Client: Here is my target, the bacterial addiction module antidote protein HigA: MNKREIPLIHPGEILLEDWLKPLGISQYALAKAIDVPPRRINEIILGKRGISADTALRLGAFFNTDAQSWLNLQSHYDAETARIALAPTLAHIVPFRAAGTAASV

And here is the starting nanobody: QVQLVESGGGLVQPGGSLRLSCAASGFTIRDYVMTWVRQAPGKGPEWIAWILKRGPTMRTDSTKGRFTISRDNAKNTLYLQMTSLKPEDTALYYCAKGVRRDAIEKYRGPGTQVTVSS

This is the structural model for those sequences.
Amino acid sequence: MNKREIPLIHPGEILLEDWLKPLGISQYALAKAIDVPPRRINEIILGKRGISADTALRLGAFFNTDAQSWLNLQSHYDAETARIALAPTLAHIVPFRAAGTAASV
Amino acid sequence: QVQLVESGGGLVQPGGSLRLSCAASGFTIRDYVMTWVRQAPGKGPEWIAWILKRGPTMRTDSTKGRFTISRDNAKNTLYLQMTSLKPEDTALYYCAKGVRRDAIEKYRGPGTQVTVSS
């Protein structure tokens, strides 16, 4: 049933399709406006680079969004990507067994 | 027919809370980026919150984390939970389908007024 889920979306696709294109902002114009090399923006949009805290703060300042919103997009993508890749490994990790729950007094 | 209808606005004291609703018909809100936008008297529209197709949310820095967008796909309804309201939050609040500038003129509701006054 996992094949029915919507595919993961890299934050770069969100930046391009939901922000830059609708607002009519080129990658080059964004890079200049937030004072980063154009390659950084291009690699994020191509899915080759994640959104770092530095980039999230710059995007937040430019778009008037909070930086945590950009960081949340990245961490969700990373966690779900890792979950898929690590599924067999995680099945073998035995949860830590805390001492039995004694009634707290 | 695509239709969005907001409700839940009203007069509230500073520090108060409100929950705005946006009932959607004619389309499935799960399939689109949905937004909340506010417009104060004499000012342009301000996008304050977004919910993406897969569920992640984004919000404007200007509200300092006080407002949270959510949706109930079973009811096809979008929400905005507002807390710690301030007089500066006084505005017409409306929901919109998508993020494009033309979307708020074409795919929006009539809005619900929020007035924060002591």

Where do they meet?

Consultant: The site combines helical target residues, including Ile14, Asp18, Trp19, Trp70 and Leu73, with loop residues Ile6, Ile9 and Asn64 to Asp66. The nanobody engages it mainly through CDR2, helped by nearby framework and CDR3. Numbering is sequential along each chain and follows no antibody scheme. Every structure and effect here comes from a computational prediction, with nothing measured.

Client: Each step builds on the best design so far, the incumbent. What about Arg54Val with Met58Gln, both in CDR2?

Consultant: Arg54 hydrogen-bonds to the backbone of target Ile6 and Pro7, while Met58 rests against target Trp19, Ser69, Trp70 and Leu73. The pair is disfavored by the calculation. No reliable pose emerges, though polar glutamine plausibly suits that greasy patch poorly.

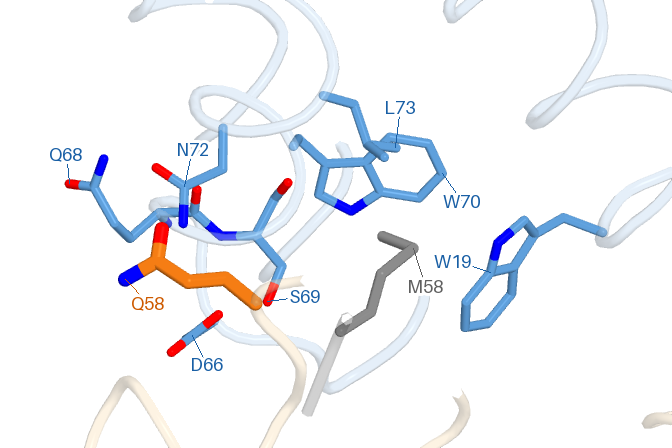
Met58Gln laid onto the earlier pose, with the old side chain gray, the new one orange, and target residues including Trp19, Trp70 and Leu73 blue. Here and below, any dashes link polar atoms that lie close in one sampled model; the text goes by what most predictions agree on, which may be fewer bonds.

Client: And Arg54Ser with Met58Tyr?

Consultant: These replace the same contacts, with the target's Ile6 loop and Trp19 patch. The variant is a poorer predicted binder. Its placement is uncertain, so contacts cannot tell us which mutation is responsible.

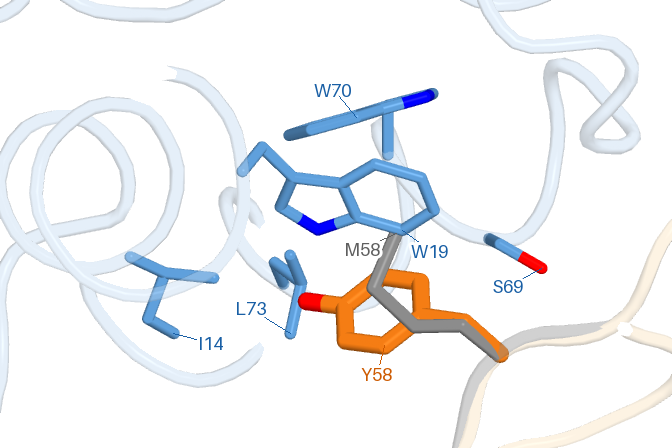
Met58Tyr laid onto the earlier pose, beside target Ile14, Trp19 and Trp70.

Client: How about Trp50Val with Val99Glu?

Consultant: Trp50, in CDR2, lies against target Trp19 and Thr65, and Val99, in CDR3, meets target Asp18 and Pro22. This is a predicted loss, so the start remains the incumbent. Without a dependable pose, I can only suggest lost aromatic packing or repulsion between the glutamate and Asp18.

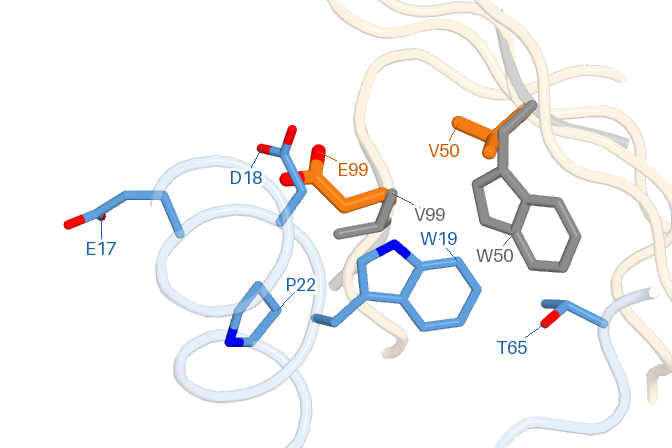
Val99Glu and Trp50Val laid onto the earlier pose, near target Asp18, Trp19, Pro22 and Thr65.

Client: What does Met58Phe do alone?

Consultant: The methionine touches target Trp19, Ser69, Trp70 and Leu73. Replacing it gives a large predicted gain, and Phe58 enters the incumbent. The ring meets target Ile14, Trp19, Thr65, Ser69 and Trp70, probably filling this hydrophobic patch better than a flexible chain. The pose also shifts: binder Arg54 gains salt bridges to target Glu13 and Asp18, while binder Asp61 loses its backbone hydrogen bond to target Asn64.

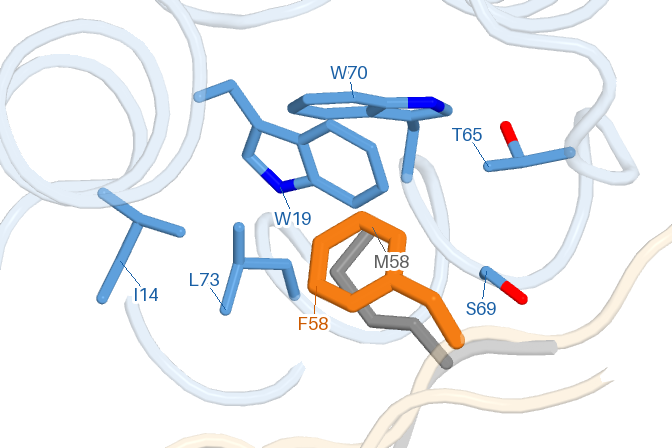
Met58Phe among target Ile14, Trp19, Thr65 and Trp70.

Client: Suppose Phe58Met comes with Arg100Gln?

Consultant: Phe58 occupies the patch just described, and Arg100, in CDR3, hydrogen-bonds to the backbone of target Pro22. The combination is computed to be unfavorable. Gln100 keeps that bond, whereas Met58 touches target Leu73 but misses Ile14 and Thr65, making the lost ring the likelier cause.

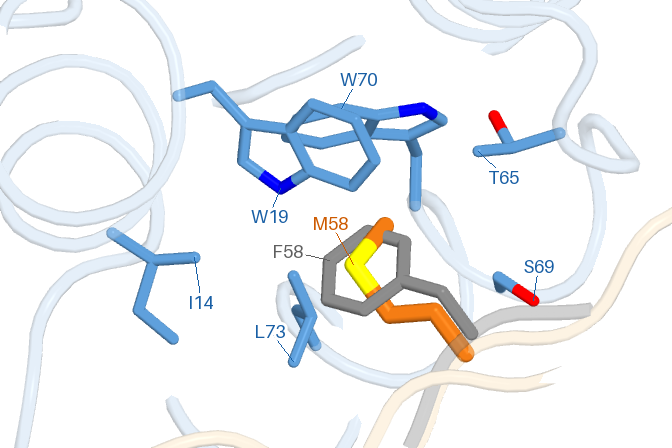
Phe58Met with target Ile14, Trp19, Thr65 and Leu73.

Client: What happens with Arg54Asn and Val99Tyr?

Consultant: In the incumbent, Arg54 touches target Ile9 and pairs with Glu13 and Asp18, while Val99 contacts target Leu23. This step is strongly disfavored by the calculation. Asn54 only grazes target Ile6 and Ile9, although Tyr99 adds packing and a hydrogen bond to the Asp18 backbone. Asparagine may be too short here, but the tyrosine could share the blame.

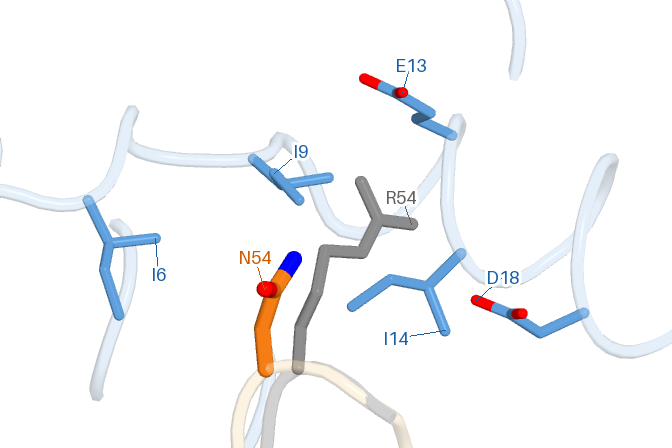
Arg54Asn near target Ile6, Ile9, Glu13 and Asp18.

Client: And Trp50Val together with Phe58Met?

Consultant: Both existing rings press on target Trp19 and Thr65. Exchanging them is predicted to impair binding greatly. The variant has no trustworthy pose, perhaps because so much of the packing around Trp19 goes at once.

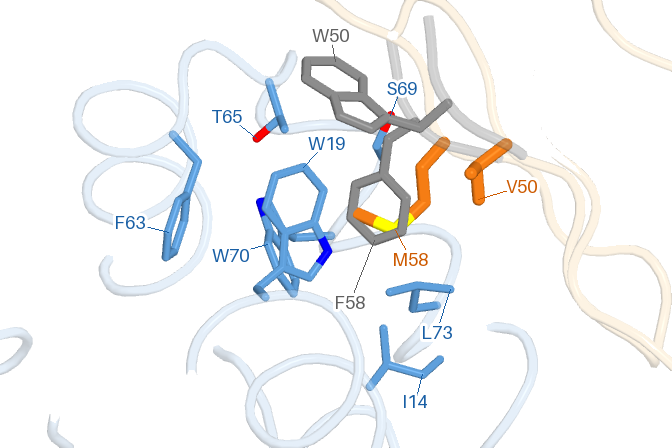
Phe58Met and Trp50Val with target Trp19, Phe63, Thr65 and Trp70.

Client: What of Trp50Phe with Arg59Lys?

Consultant: Trp50 contacts target Trp19 and Thr65. Arg59, in CDR2, lies against target Asp66, and its backbone hydrogen-bonds to Asp66 and Ser69. The result is a much poorer predicted binder, with no pose firm enough to explain why. Both mutations preserve chemical class, so size or shape may matter at one or both positions.

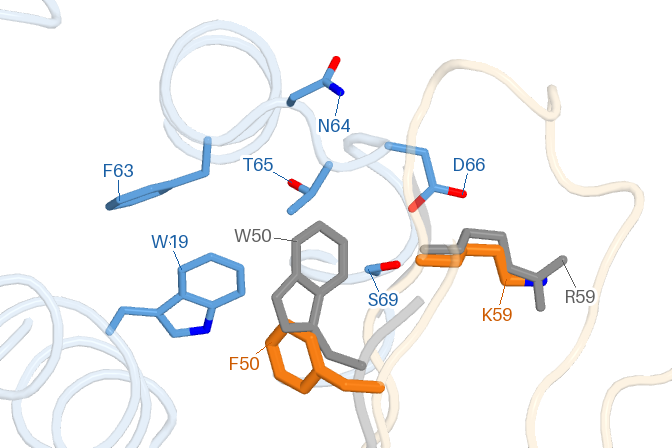
Arg59Lys and Trp50Phe beside target Trp19, Thr65, Asp66 and Ser69.

Client: How does Arg54Tyr with Ala103Glu fare?

Consultant: Arg54 has its contact with target Ile9 and salt bridges to Glu13 and Asp18; Ala103, in CDR3, has no lasting target contact. The pair is favored by the calculation, and both mutations carry forward. Tyr54 lies along target Ile6, Pro7 and Ile9, while Glu103 finds no steady partner. A broad ring on that nonpolar loop seems worth more than the salt bridges.

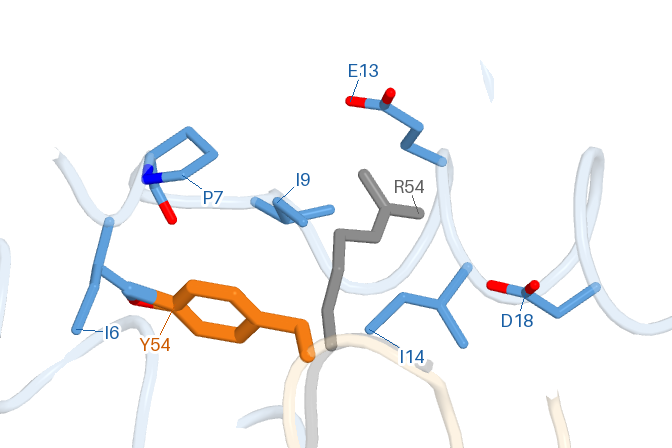
Arg54Tyr with target Ile6, Pro7, Ile9, Glu13 and Asp18.

Client: Then Tyr54Asn with Phe58Tyr?

Consultant: Tyr54 covers that loop, and Phe58 sits in the target's Trp19 patch, now touching Leu73 too. The predicted loss is large, and the pose is unresolved. Asparagine may give up the loop packing, and a hydroxyl at 58 may be costly to bury, but neither effect is isolated.

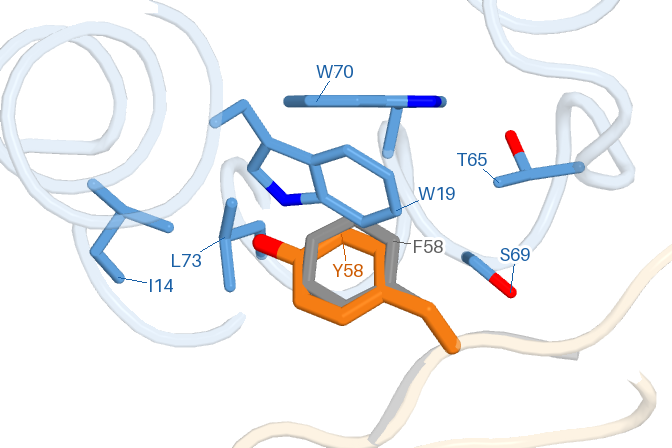
Phe58Tyr laid onto the earlier pose, among target Ile14, Trp19, Trp70 and Leu73.

Client: What about Tyr54Arg by itself?

Consultant: It removes the ring from target Ile6, Pro7 and Ile9 while keeping binder Glu103. That is computed to be unfavorable. Arginine regains the salt bridges to target Glu13 and Asp18 but holds only Ile9 on the loop. This isolates the preference for tyrosine, which probably reflects its wider nonpolar contact.

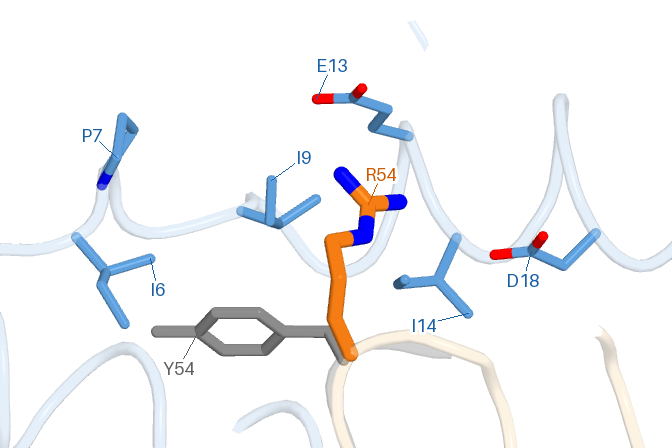
Tyr54Arg near target Ile6, Pro7, Ile9, Glu13 and Asp18.

Client: And if Trp50Val accompanies Tyr54Arg?

Consultant: Trp50 leans on target Trp19 and Thr65, and Tyr54 on the target's Ile6 loop. This variant is a far poorer predicted binder. Val50 scarcely reaches Trp19, and Arg54 meets target Ile9 and Glu13. Binder Trp47 picks up Thr65, apparently without compensating. Since the drop exceeds that for Tyr54Arg alone, the tryptophan's bulk likely matters.

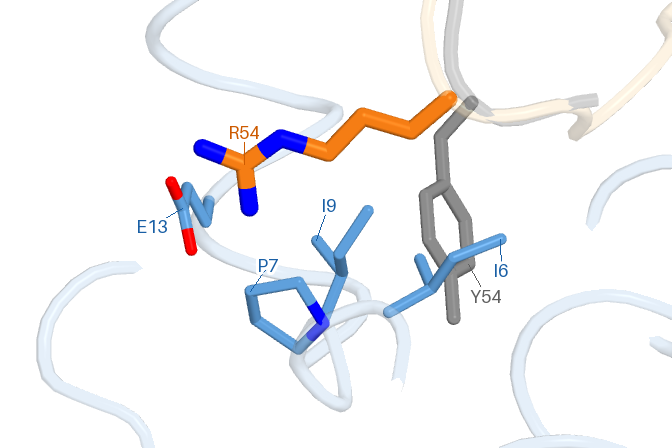
Tyr54Arg beside target Ile6, Pro7, Ile9 and Glu13.

Client: What do Lys53Arg and Pro56Phe do in CDR2?

Consultant: Lys53 has no consistent partner, and Pro56 touches target Leu73. Together the mutations are predicted to improve binding, so both join the incumbent. Arg53 forms a salt bridge with target Asp18, and Phe56 spans target Ile14, Leu73 and His76. Charge pairing, wider hydrophobic coverage or both could be responsible.

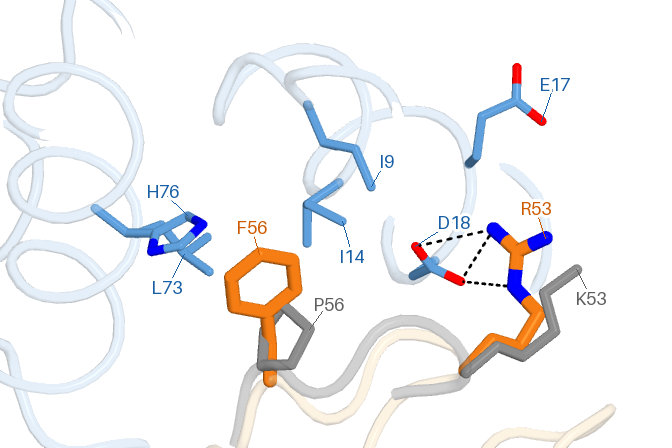
Pro56Phe and Lys53Arg with target Ile14, Asp18, Leu73 and His76.

Client: How do Trp50Val and Phe58Met behave in this incumbent?

Consultant: The two rings still share target Trp19 and Thr65, and their replacement is strongly disfavored by the calculation. Val50 makes no stable contact, and Met58 lacks target Ile14 and Thr65. Binder Trp47 now meets Trp19 and Thr65, but seems an inadequate substitute for the lost packing.

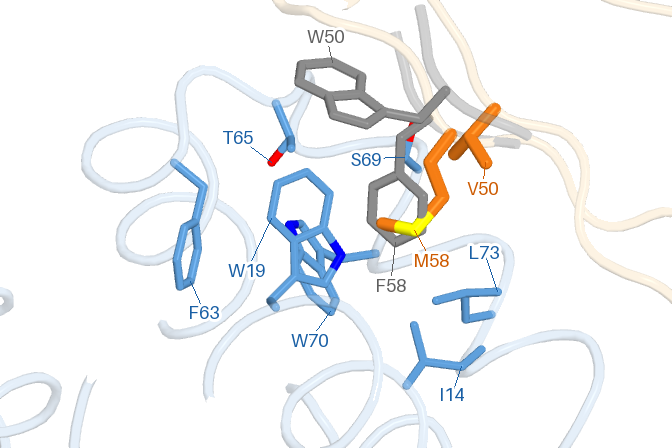
Phe58Met and Trp50Val among target Ile14, Trp19, Thr65 and Trp70.

Client: And Trp50Val with Arg101Leu?

Consultant: Trp50 covers target Trp19 and Thr65, whereas Arg101, in CDR3, has no regular contact. The step brings a large predicted loss. Val50 touches Trp19 but loses Thr65, and binder Val99 leaves target Leu23. Leu101 also lacks a steady partner, so the smaller side chain at 50 is the more plausible cause.

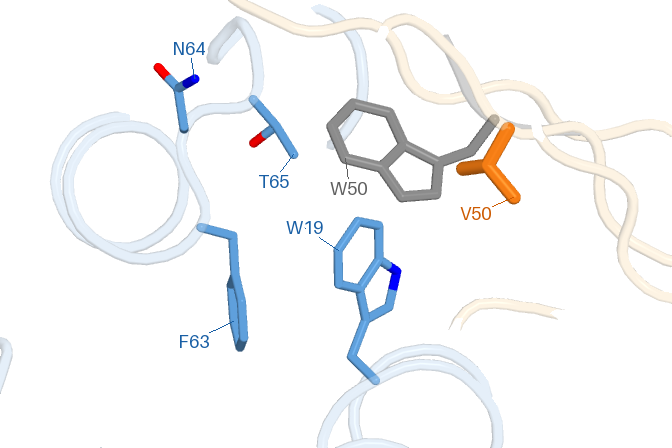
Trp50Val near target Trp19, Phe63, Asn64 and Thr65.

Client: What about Phe56Leu with Phe58Met?

Consultant: Both phenylalanines touch target Ile14 and Leu73, with Phe56 extending to His76 and Phe58 to the target's tryptophans. The pair is computed to be highly unfavorable. Leu56 and Met58 keep many of those contacts, but neither reaches Ile14, suggesting that hydrophobic character needs the reach and shape of a ring here.

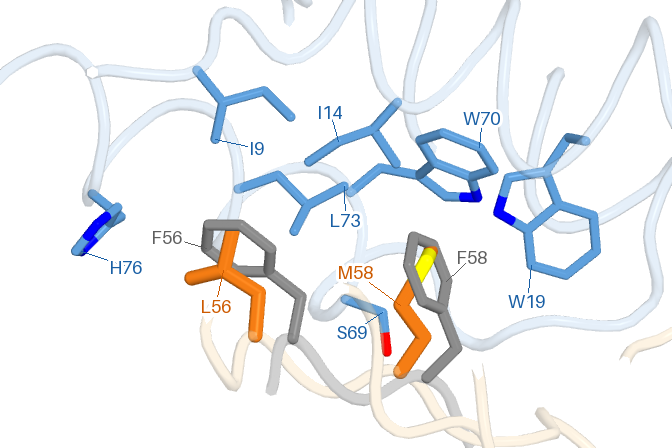
Phe58Met and Phe56Leu with target Ile14, Trp19, Leu73 and His76.

Client: And Phe58Met alone?

Consultant: Phe58 contacts target Ile14, Trp19, Thr65, Ser69, Trp70 and Leu73. The mutation is predicted to impair binding, and the incumbent stands. Methionine again drops Ile14 and Thr65, the likely cost. The loss is smaller than with Phe56Leu included, implying that Phe56 contributes too, at least alongside Met58.

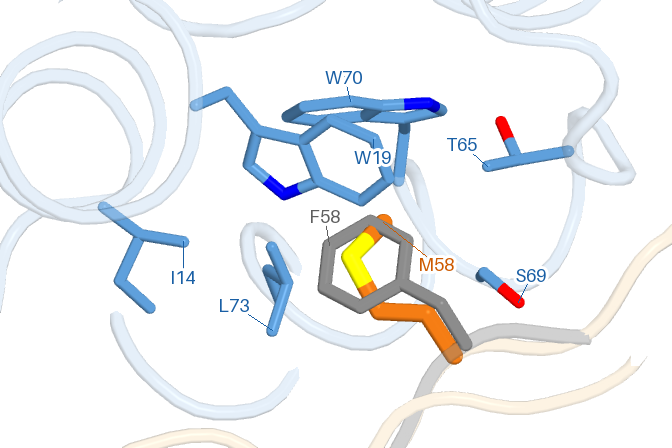
Phe58Met among target Ile14, Trp19, Thr65, Trp70 and Leu73.

Client: Which design comes out best overall?

Consultant: The one carrying Lys53Arg, Arg54Tyr, Pro56Phe, Met58Phe and Ala103Glu. It is a far better predicted binder than the start, with a confidently modelled interface. Its sequence is: QVQLVESGGGLVQPGGSLRLSCAASGFTIRDYVMTWVRQAPGKGPEWIAWILRYGFTFRTDSTKGRFTISRDNAKNTLYLQMTSLKPEDTALYYCAKGVRRDEIEKYRGPGTQVTVSS

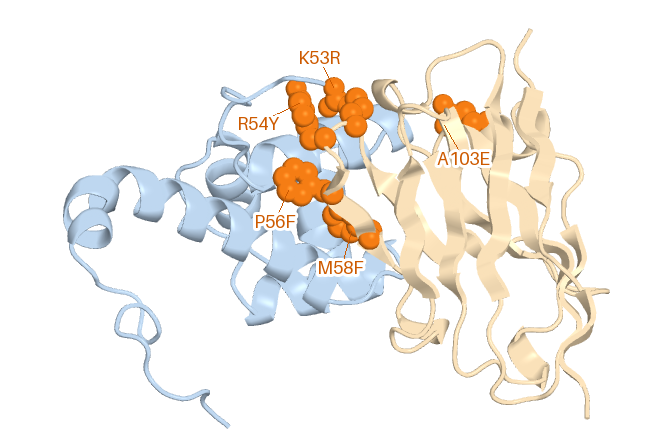
The whole final complex, with the target pale blue, the binder pale orange and side chains that differ from the start as orange spheres.

Client: So what does this target want from a binder?

Consultant: The predictions favor an aromatic CDR2 face. Single mutations support Phe58 in the target's Ile14, Trp19 and Trp70 patch, and Tyr54 on its Ile6 and Ile9 loop. Paired mutations point to a bulky Trp50 against target Trp19 and Thr65. They also favor Phe56 by target Leu73 and His76 together with a positive Arg53 opposite target Asp18, though those two share their credit.

Around that core, binder Arg59, Thr60 and Asp61 hold the target's Asn64 to Asp66 loop, partly through backbone hydrogen bonds, while binder Val99 and Arg100 rest on target Leu23 and Pro22. Binder Glu103 has no demonstrated role.

The predictions argue against valine at 50, methionine at 58 and arginine at 54, even with its salt bridges. Short side chains at 54, leucine at 56 and polar groups at 58 also look best avoided, although that evidence comes only from combined mutations.